A binder for this site on the SpoIIAA-like protein from Comamonadaceae has to cover exposed hydrophobic side chains while accommodating the charged and polar groups beside them. The surface is mostly helical, with phenylalanine, leucine, isoleucine and valine lying among glutamates, glutamines and a lysine. Burying the first group is generally favorable, whereas stripping water from the second is costly unless the binder supplies a partner.

Target sequence: MGFQVDINRFVDYMEVVVSGPSDIKSFVDLVHDIEEDSLSWADRKVLVDLRHVAGQLDATEQVFLGELVAQQLPHLEKVASVVPAEQITRNSEAAARTHGMQLRVFVSHDEAVSWLREGAAA

The starting binder is a nanobody (VHH): QVQLVESGGGLVQAGGSLRLSCAASGSLTAGAIVGWYRQAPGKQRELVAAILNGGIAIYADSVKGRFTLSRDNAKNTVYLQMNSLKPEDTAVYYCNVLSRSRYWGQGTQVTVSS

A model of the two together, with the target as the first chain:
Amino acid sequence: MGFQVDINRFVDYMEVVVSGPSDIKSFVDLVHDIEEDSLSWADRKVLVDLRHVAGQLDATEQVFLGELVAQQLPHLEKVASVVPAEQITRNSEAAARTHGMQLRVFVSHDEAVSWLREGAAA
Amino acid sequence: QVQLVESGGGLVQAGGSLRLSCAASGSLTAGAIVGWYRQAPGKQRELVAAILNGGIAIYADSVKGRFTLSRDNAKNTVYLQMNSLKPEDTAVYYCNVLSRSRYWGQGTQVTVSS
Repeated sequence: MGFQVDINRFVDYMEVVVSGPSDIKSFVDLVHDIEEDSLSWADRKVLVDLRHVAGQLDATEQVFLGELVAQQLPHLEKVASVVPAEQITRNSEAAARTHGMQLRVFVSHDEAVSWLREGAAA
Repeated sequence: QVQLVESGGGLVQAGGSLRLSCAASGSLTAGAIVGWYRQAPGKQRELVAAILNGGIAIYADSVKGRFTLSRDNAKNTVYLQMNSLKPEDTAVYYCNVLSRSRYWGQGTQVTVSS
């Protein structure tokens, strides 16, 4: 079926915890679901925890995903993804940045949260 | 509002080809994703292929190398070329536009006989 998704609300960001097998279809659906759900969220900062997703998208799919996030989620201020260290790449991050979206990929949940909180006083 | 009209479905023998078209009427934003989904009886609707405004396209693993998505901007139409068709490709194929809302066509039946 697709991803299993749990949404957790924190004081200053939303956390989306994802598990299940990796494929581009599931990621497209996830981005759409986040777009719809995030219209009702008070916070525009999102952490997507992908550490329990099995497998990895290929490079073209990662570029597609980065462009998709930038295209579909421009109302979000920051999106952080957390992935296993052996899976870290910069393809989706670079593609999103080229299209003006603040998307960053981390291997540390704590670093991702710290990044989401940068500039919070502004 | 967007209206989507699919065409090109039909009955074809395994190994054959079909070309689906999705013509959009009304205003499409530059940010729209145009894609094809399919739904076989008793199954959930699944993504087949999608193309972003910049032209990058992706495909479900089950159709990679056999299906090709292309866009004709002058006609505001997206095409799905389906080659080497298999009985498991039998489904209703839906054109989809995803922007702030998701718009669906009425669907076109593709039936691949063994």

Residues are numbered sequentially along each chain, not by an antibody scheme. All structures and effects on binding described here are computed by a model, not measured.

In the starting complex, the binder's CDR2 residues L52, I56 and I58 gather around target F64, and I33 in CDR1 rests on target L68. Framework L47 covers target K25 and V28, while framework K64 forms salt bridges with target D58 and E61. Backbone hydrogen bonds link binder G31 and S99 to target Q71 and Q72, respectively.

## Trial 1: position 33

Mutating I to E at position 33, in CDR1, is predicted to weaken binding sharply. The isoleucine lies against target L68, and with glutamate in its place the model cannot position the binder reliably. A likely reason is that the mutation removes hydrophobic packing and puts a carboxylate against a leucine, which cannot compensate for lost hydration. The starting design remains the current lead.

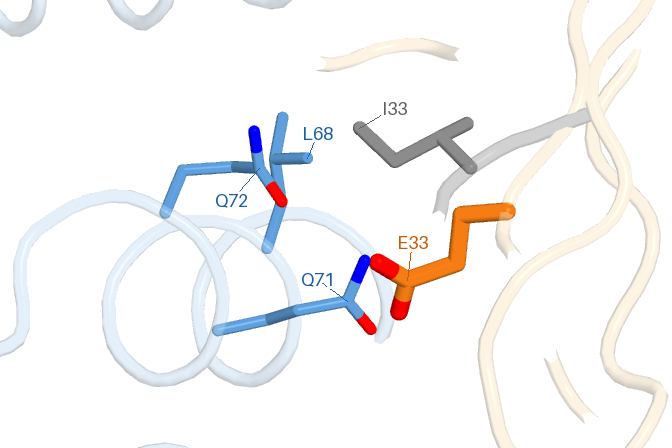
I to E at position 33, laid onto the earlier pose near target L68, Q71 and Q72, with the old side chain gray, the new one orange and target residues blue. These views use one predicted model apiece and draw its polar contacts as dashes; the text goes by what most predictions agree on, which may be fewer bonds.

## Trial 2: positions 31 and 33

With G to E at position 31 and I to Q at position 33, both in CDR1, predicted affinity falls. The original residues provide a backbone hydrogen bond to target Q71 and packing against target L68; the variant has no dependable bound arrangement. Glutamine is uncharged but polar, so the result fits a preference for a hydrophobic residue at 33, although the new glutamate may share responsibility. Neither mutation is kept.

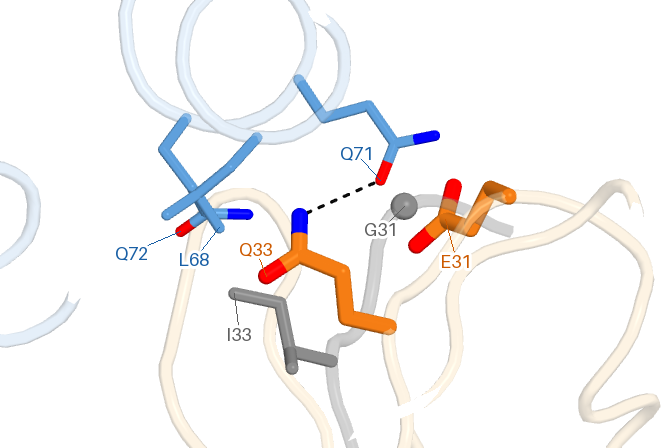
G to E at position 31 and I to Q at position 33, with target L68, Q71 and Q72.

## Trial 3: positions 99 and 100

In CDR3, S to P at position 99 together with R to L at position 100 is predicted to strengthen binding. Proline sits against target Q72, replacing the serine's backbone hydrogen bond. The arginine only grazes target E35 and L39, and the leucine makes similarly light contact with target H32. Elsewhere, binder K64 loses its salt bridge to target D58. Proline may stiffen the loop in a useful shape, but the two effects cannot be separated. This variant becomes the current lead.

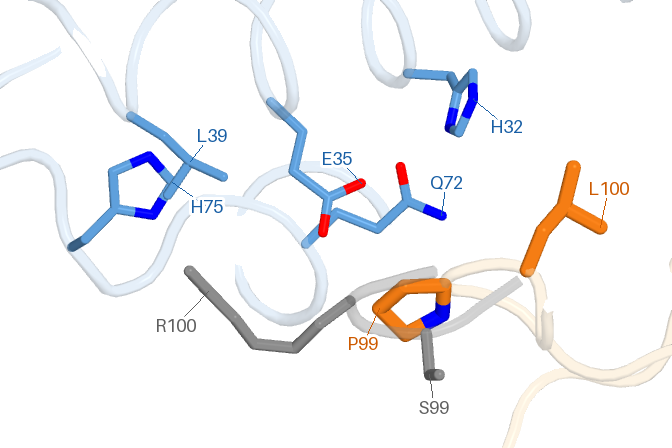
S to P at position 99 and R to L at position 100, with target H32, E35, L39, Q72 and H75.

## Trial 4: positions 33 and 52

A variant with I to L at position 33 in CDR1 and L to M at position 52 in CDR2 is predicted to bind much more weakly. In the current lead, I33 reaches target F64, L68 and Q71, whereas leucine retains only F64. Methionine preserves the contacts of position 52 with target F64 and E67, and binder E46 gains contact with target K25. The lost packing suggests that shape matters at 33, though methionine could also contribute. Both mutations are dropped.

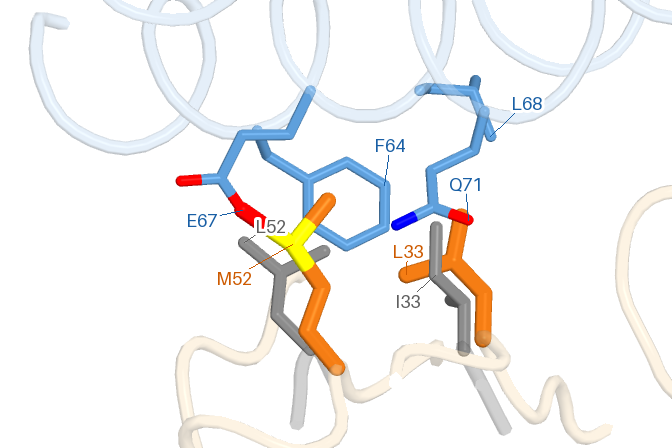
I to L at position 33 and L to M at position 52, with target F64, E67, L68 and Q71.

## Trial 5: position 52

Predicted affinity rises with L to T at position 52. Threonine meets the same target residues as leucine, F64 and E67, and nearby binder I56 regains packing against target F64. A shorter side chain may let CDR2 settle around the aromatic ring, and a partly polar one plausibly suits the boundary between a phenylalanine and a glutamate. T52 joins P99 and L100 in the current lead.

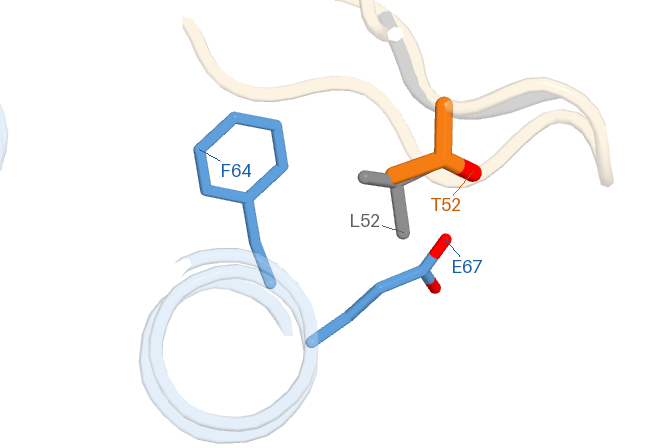
L to T at position 52, with target F64 and E67.

## Trial 6: position 58

Changing I to Y at position 58, in CDR2, makes the modelled interaction far weaker. The isoleucine nestles among target I24, E61 and F64, and the tyrosine variant yields no trustworthy placement. The space probably suits the shape of isoleucine and cannot accept a long, rigid ring. I58 stays.

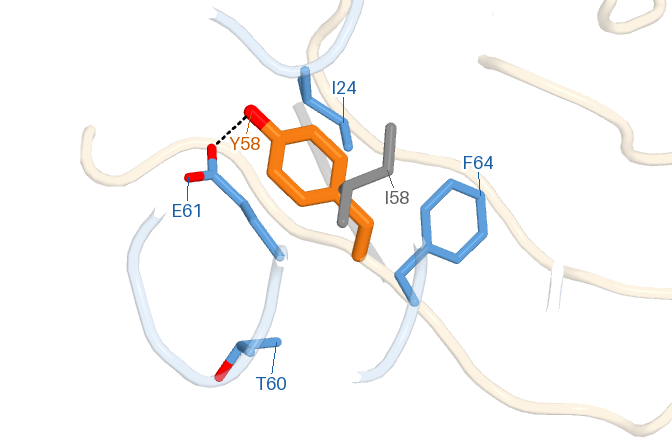
I to Y at position 58, with target I24, T60, E61 and F64.

## Trial 7: position 59

The neighboring CDR2 mutation, Y to I at position 59, is predicted to be deleterious. Tyrosine brushes target I24 and E61, while isoleucine brushes only I24. Such faint contacts do little to explain the decline; the tyrosine may instead support the binder's own structure. The current lead keeps Y59.

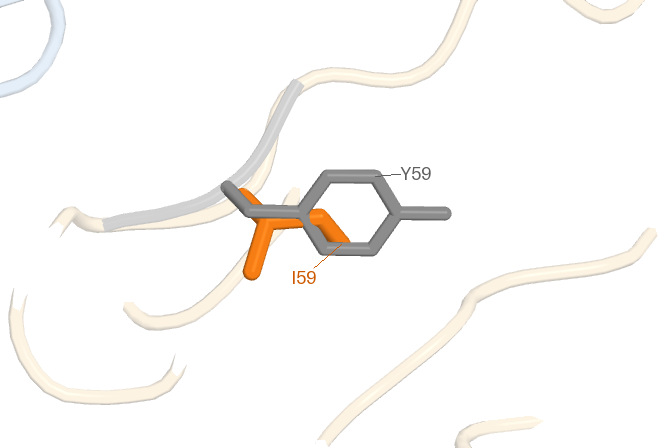
Y to I at position 59, with no target residue close enough to be drawn.

## Trial 8: position 101

In CDR3, S to R at position 101 is predicted to be neutral. Neither residue holds a persistent contact with the target, so the added length and charge presumably remain in solvent. The mutation is not carried forward.

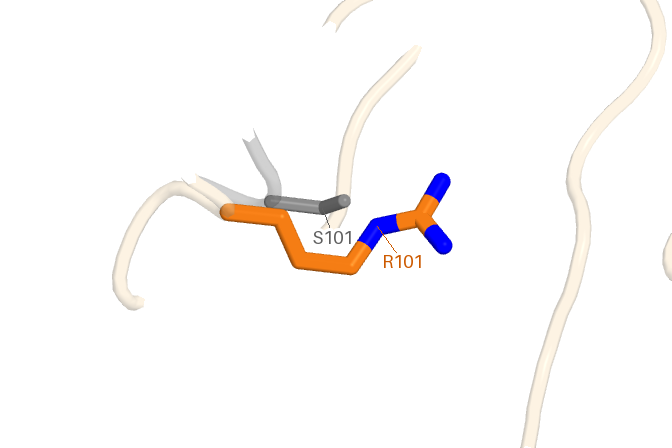
S to R at position 101, with no target residue near enough to show.

## Trial 9: position 31

Predicted affinity is essentially unchanged by G to K at position 31. The backbone hydrogen bond to target Q71 is present with either residue, and the lysine adds no further stable contact. Glycine therefore appears unnecessary for this bond, but the current lead retains it.

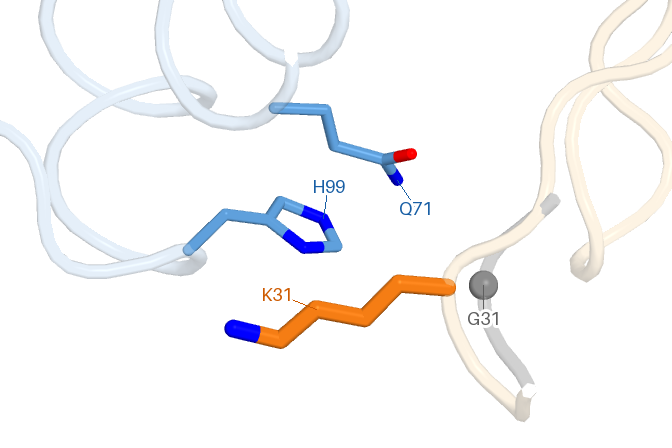
G to K at position 31, with target Q71 and H99.

## Trial 10: positions 58 and 59

Combining I to W at position 58 with Y to L at position 59 is predicted to weaken binding greatly. In the current lead, I58 fits against target I24, E61 and F64, with Y59 at the fringe; the variant cannot be docked with confidence. Tryptophan probably fits poorly at 58, as tyrosine seems to, and removing Y59 may add to the cost. Neither mutation is adopted.

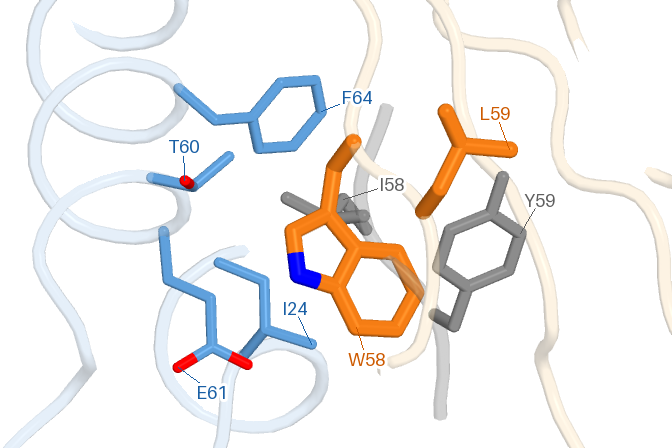
I to W at position 58 and Y to L at position 59, with target I24, T60, E61 and F64.

## Trial 11: positions 32 and 98

With A to R at position 32 in CDR1 and L to Y at position 98 in CDR3, the modelled interaction gets stronger. Tyrosine keeps the leucine's contact with target L68 and extends to target V28. Arginine lightly touches target Q71, where alanine has no lasting contact.

The surrounding interface also changes. Binder I33 adds packing against target E67 and a backbone hydrogen bond to target Q71, and binder L100 settles onto target H32. The larger ring may help by bridging two helical stretches of the target, but this trial does not isolate its contribution. Both mutations enter the current lead.

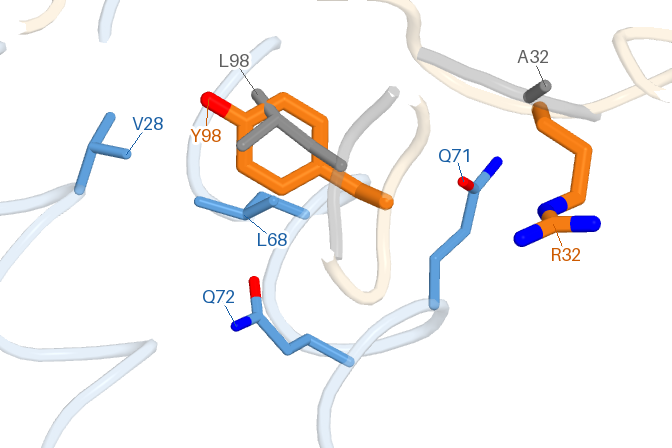
A to R at position 32 and L to Y at position 98, with target V28, L68, Q71 and Q72.

## Trial 12: position 58

The mutation I to L at position 58 is predicted to be strongly deleterious. Leucine still contacts target I24, E61 and F64, and even adds T60. However, binder E46 loses the salt bridge it makes with target K25 in the current lead, and binder L47 loses its packing against target K25 and V28. Moving the side chain's branch point may shift the binder enough to lift its framework away, so a local gain in contact can conceal a larger loss elsewhere. I58 is retained.

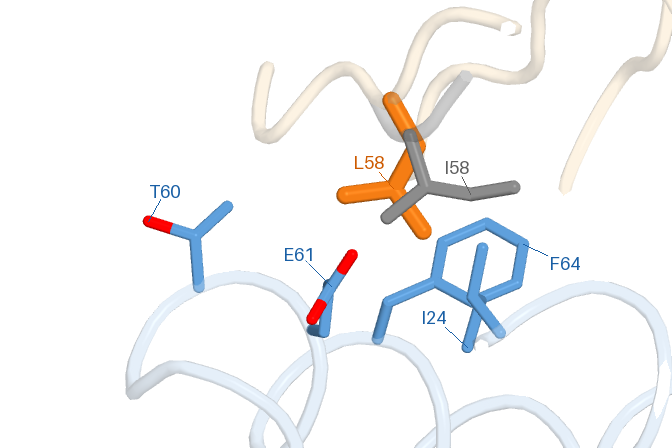
I to L at position 58, with target I24, T60, E61 and F64.

## Trial 13: position 101

Repeating S to R at position 101, now alongside R32 and Y98, leaves predicted affinity about the same. Once again neither serine nor arginine engages the target consistently, which supports reading this position as outside the interface. The current lead is unchanged.

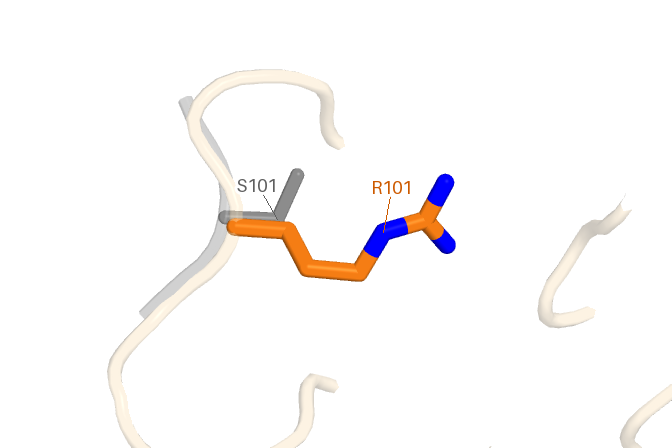
S to R at position 101, with no target residue within drawing range.

## Trial 14: position 32

The variant carrying R to T at position 32 is predicted to bind more weakly. Both residues only skim target Q71, so the contacts do not explain the difference. Arginine might offer longer-range attraction to the acidic groups of the site, or help shape CDR1. R32 stays in the current lead.

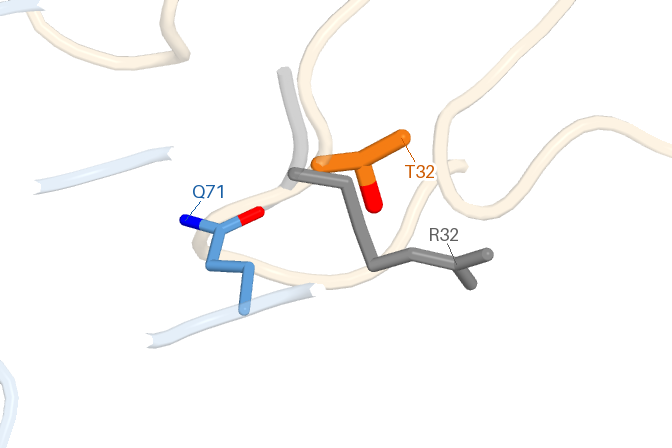
R to T at position 32, with target Q71.

## Trial 15: positions 52 and 102

When T to S at position 52 in CDR2 is paired with R to N at position 102 in CDR3, predicted affinity falls. Serine forms a hydrogen bond to target E67 but gives up the threonine's packing against target F64 and E67. Position 102 has no sustained target contact in either form. The exposed hydrogen bond may be worth less than the lost methyl group, although an indirect effect from 102 is possible. Both mutations are set aside.

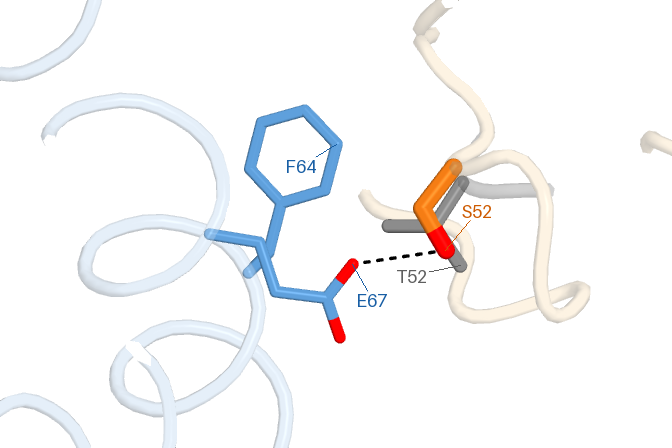
T to S at position 52, with target F64 and E67.

## Trial 16: positions 58 and 101

Together, I to L at position 58 and S to R at position 101 are predicted to weaken binding severely. The fit of I58 against target I24, E61 and F64 gives way to a complex too uncertain to interpret. Both mutations have been tried singly on this same lead, where leucine is predicted to be very harmful and arginine neutral, so position 58 is the likely cause. The pair is rejected.

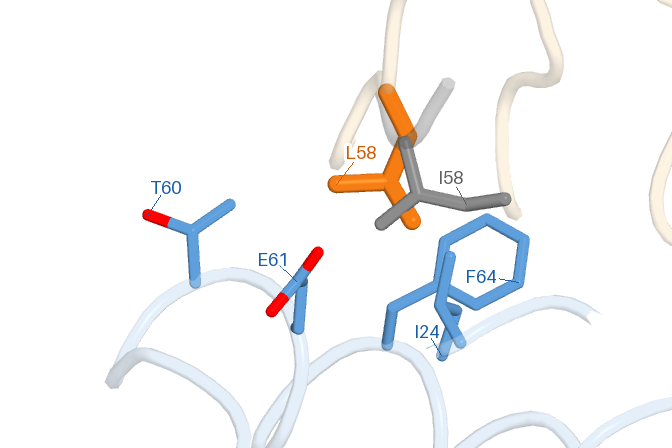
I to L at position 58, with target I24, T60, E61 and F64.

## Trial 17: positions 31 and 33

After G to S at position 31 and I to V at position 33, the modelled interaction gets much weaker. Valine touches only target F64, losing the isoleucine's packing against target E67, L68 and Q71. Both positions lose their backbone hydrogen bonds to Q71, and the salt bridge between binder E46 and target K25 disappears. Valine may be too short to hold CDR1 against the helix, though serine is never tested alone. The current lead keeps G31 and I33.

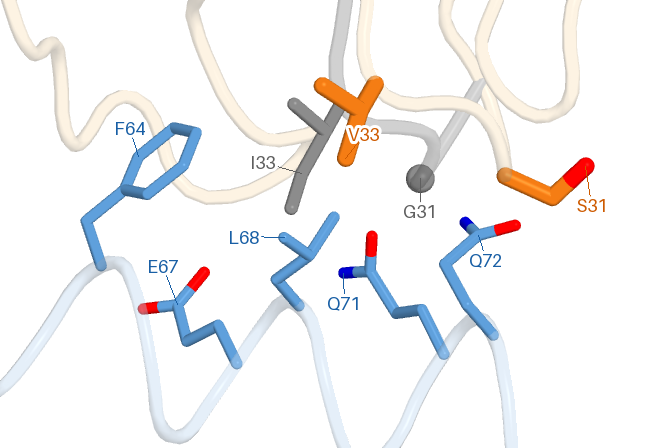
G to S at position 31 and I to V at position 33, with target F64, E67, L68, Q71 and Q72.

## Trial 18: positions 50 and 98

Introducing A to L at position 50 in CDR2 and Y to R at position 98 in CDR3 makes predicted affinity fall steeply. In the current lead, A50 lies against target F64 and Y98 covers target V28 and L68; the model finds no convincing binding mode for the variant. Leucine could crowd the phenylalanine, and arginine would bring charge onto a hydrophobic patch. Either could account for the result, and neither is kept.

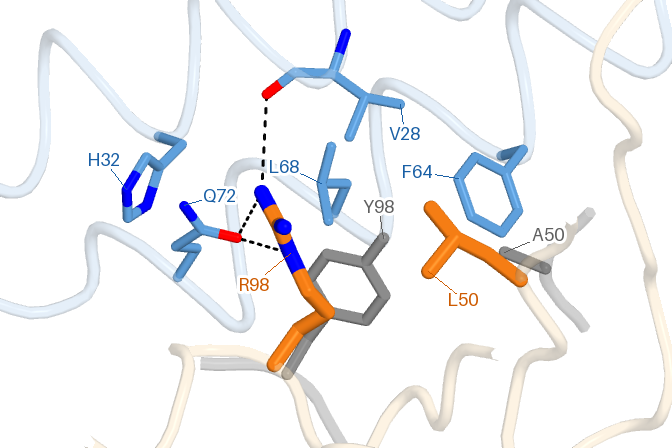
A to L at position 50 and Y to R at position 98, with target V28, H32, F64, L68 and Q72.

## The resulting design

The best design overall comes from trial 11 and is predicted to bind much more tightly than the starting nanobody, with a confidently modelled interface. It carries A to R at position 32, L to T at position 52, L to Y at position 98, S to P at position 99 and R to L at position 100.

Final sequence: QVQLVESGGGLVQAGGSLRLSCAASGSLTAGRIVGWYRQAPGKQRELVAAITNGGIAIYADSVKGRFTLSRDNAKNTVYLQMNSLKPEDTAVYYCNVYPLSRYWGQGTQVTVSS

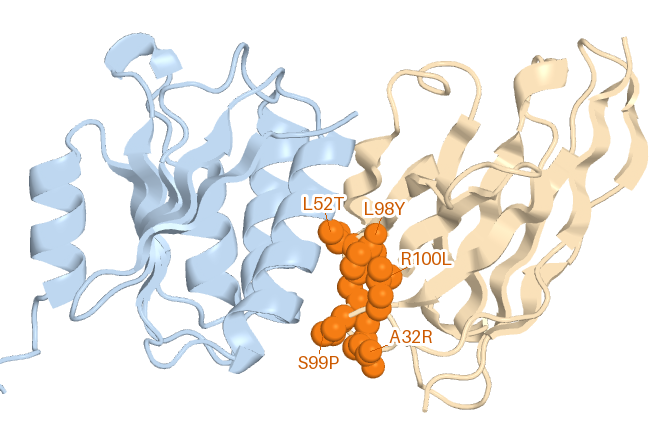
The whole final complex, with the target pale blue, the binder pale orange and the side chains that differ from the start as orange spheres.

## What the target wants

The predictions favor closely fitted hydrophobic packing around target F64 and L68, anchored by isoleucines at binder positions 33 and 58. I33 spans target F64, E67, L68 and Q71, while I58 fits among target I24, E61 and F64. Shape appears to matter as well as hydrophobicity, since every variant that replaces either residue is predicted to bind more weakly, even with leucine.

Around these anchors, the favored binder has a small A50, a compact T52 and I56 against target F64. Its aromatic Y98 covers target V28 and L68, and P99 and L100 rest on target Q72 and H32, although the evidence for these CDR3 residues comes from paired mutations. Arginine is preferred to threonine at binder position 32. The framework also takes part, with L47 on target K25 and V28, and E46 and K64 forming salt bridges to target K25 and E61, respectively.

The predictions argue against polar or charged side chains at binder position 33, aromatic rings or altered branching at 58, and replacing Y59 with an aliphatic residue. They also disfavor combining bulk at 50 with charge at 98. Lysine at 31 and arginine at 101 are tolerated without predicted gain. Further mutations are best judged across the whole interface, with attention to whether the CDR1 backbone hydrogen bonds to target Q71 and the framework contacts with target K25 survive.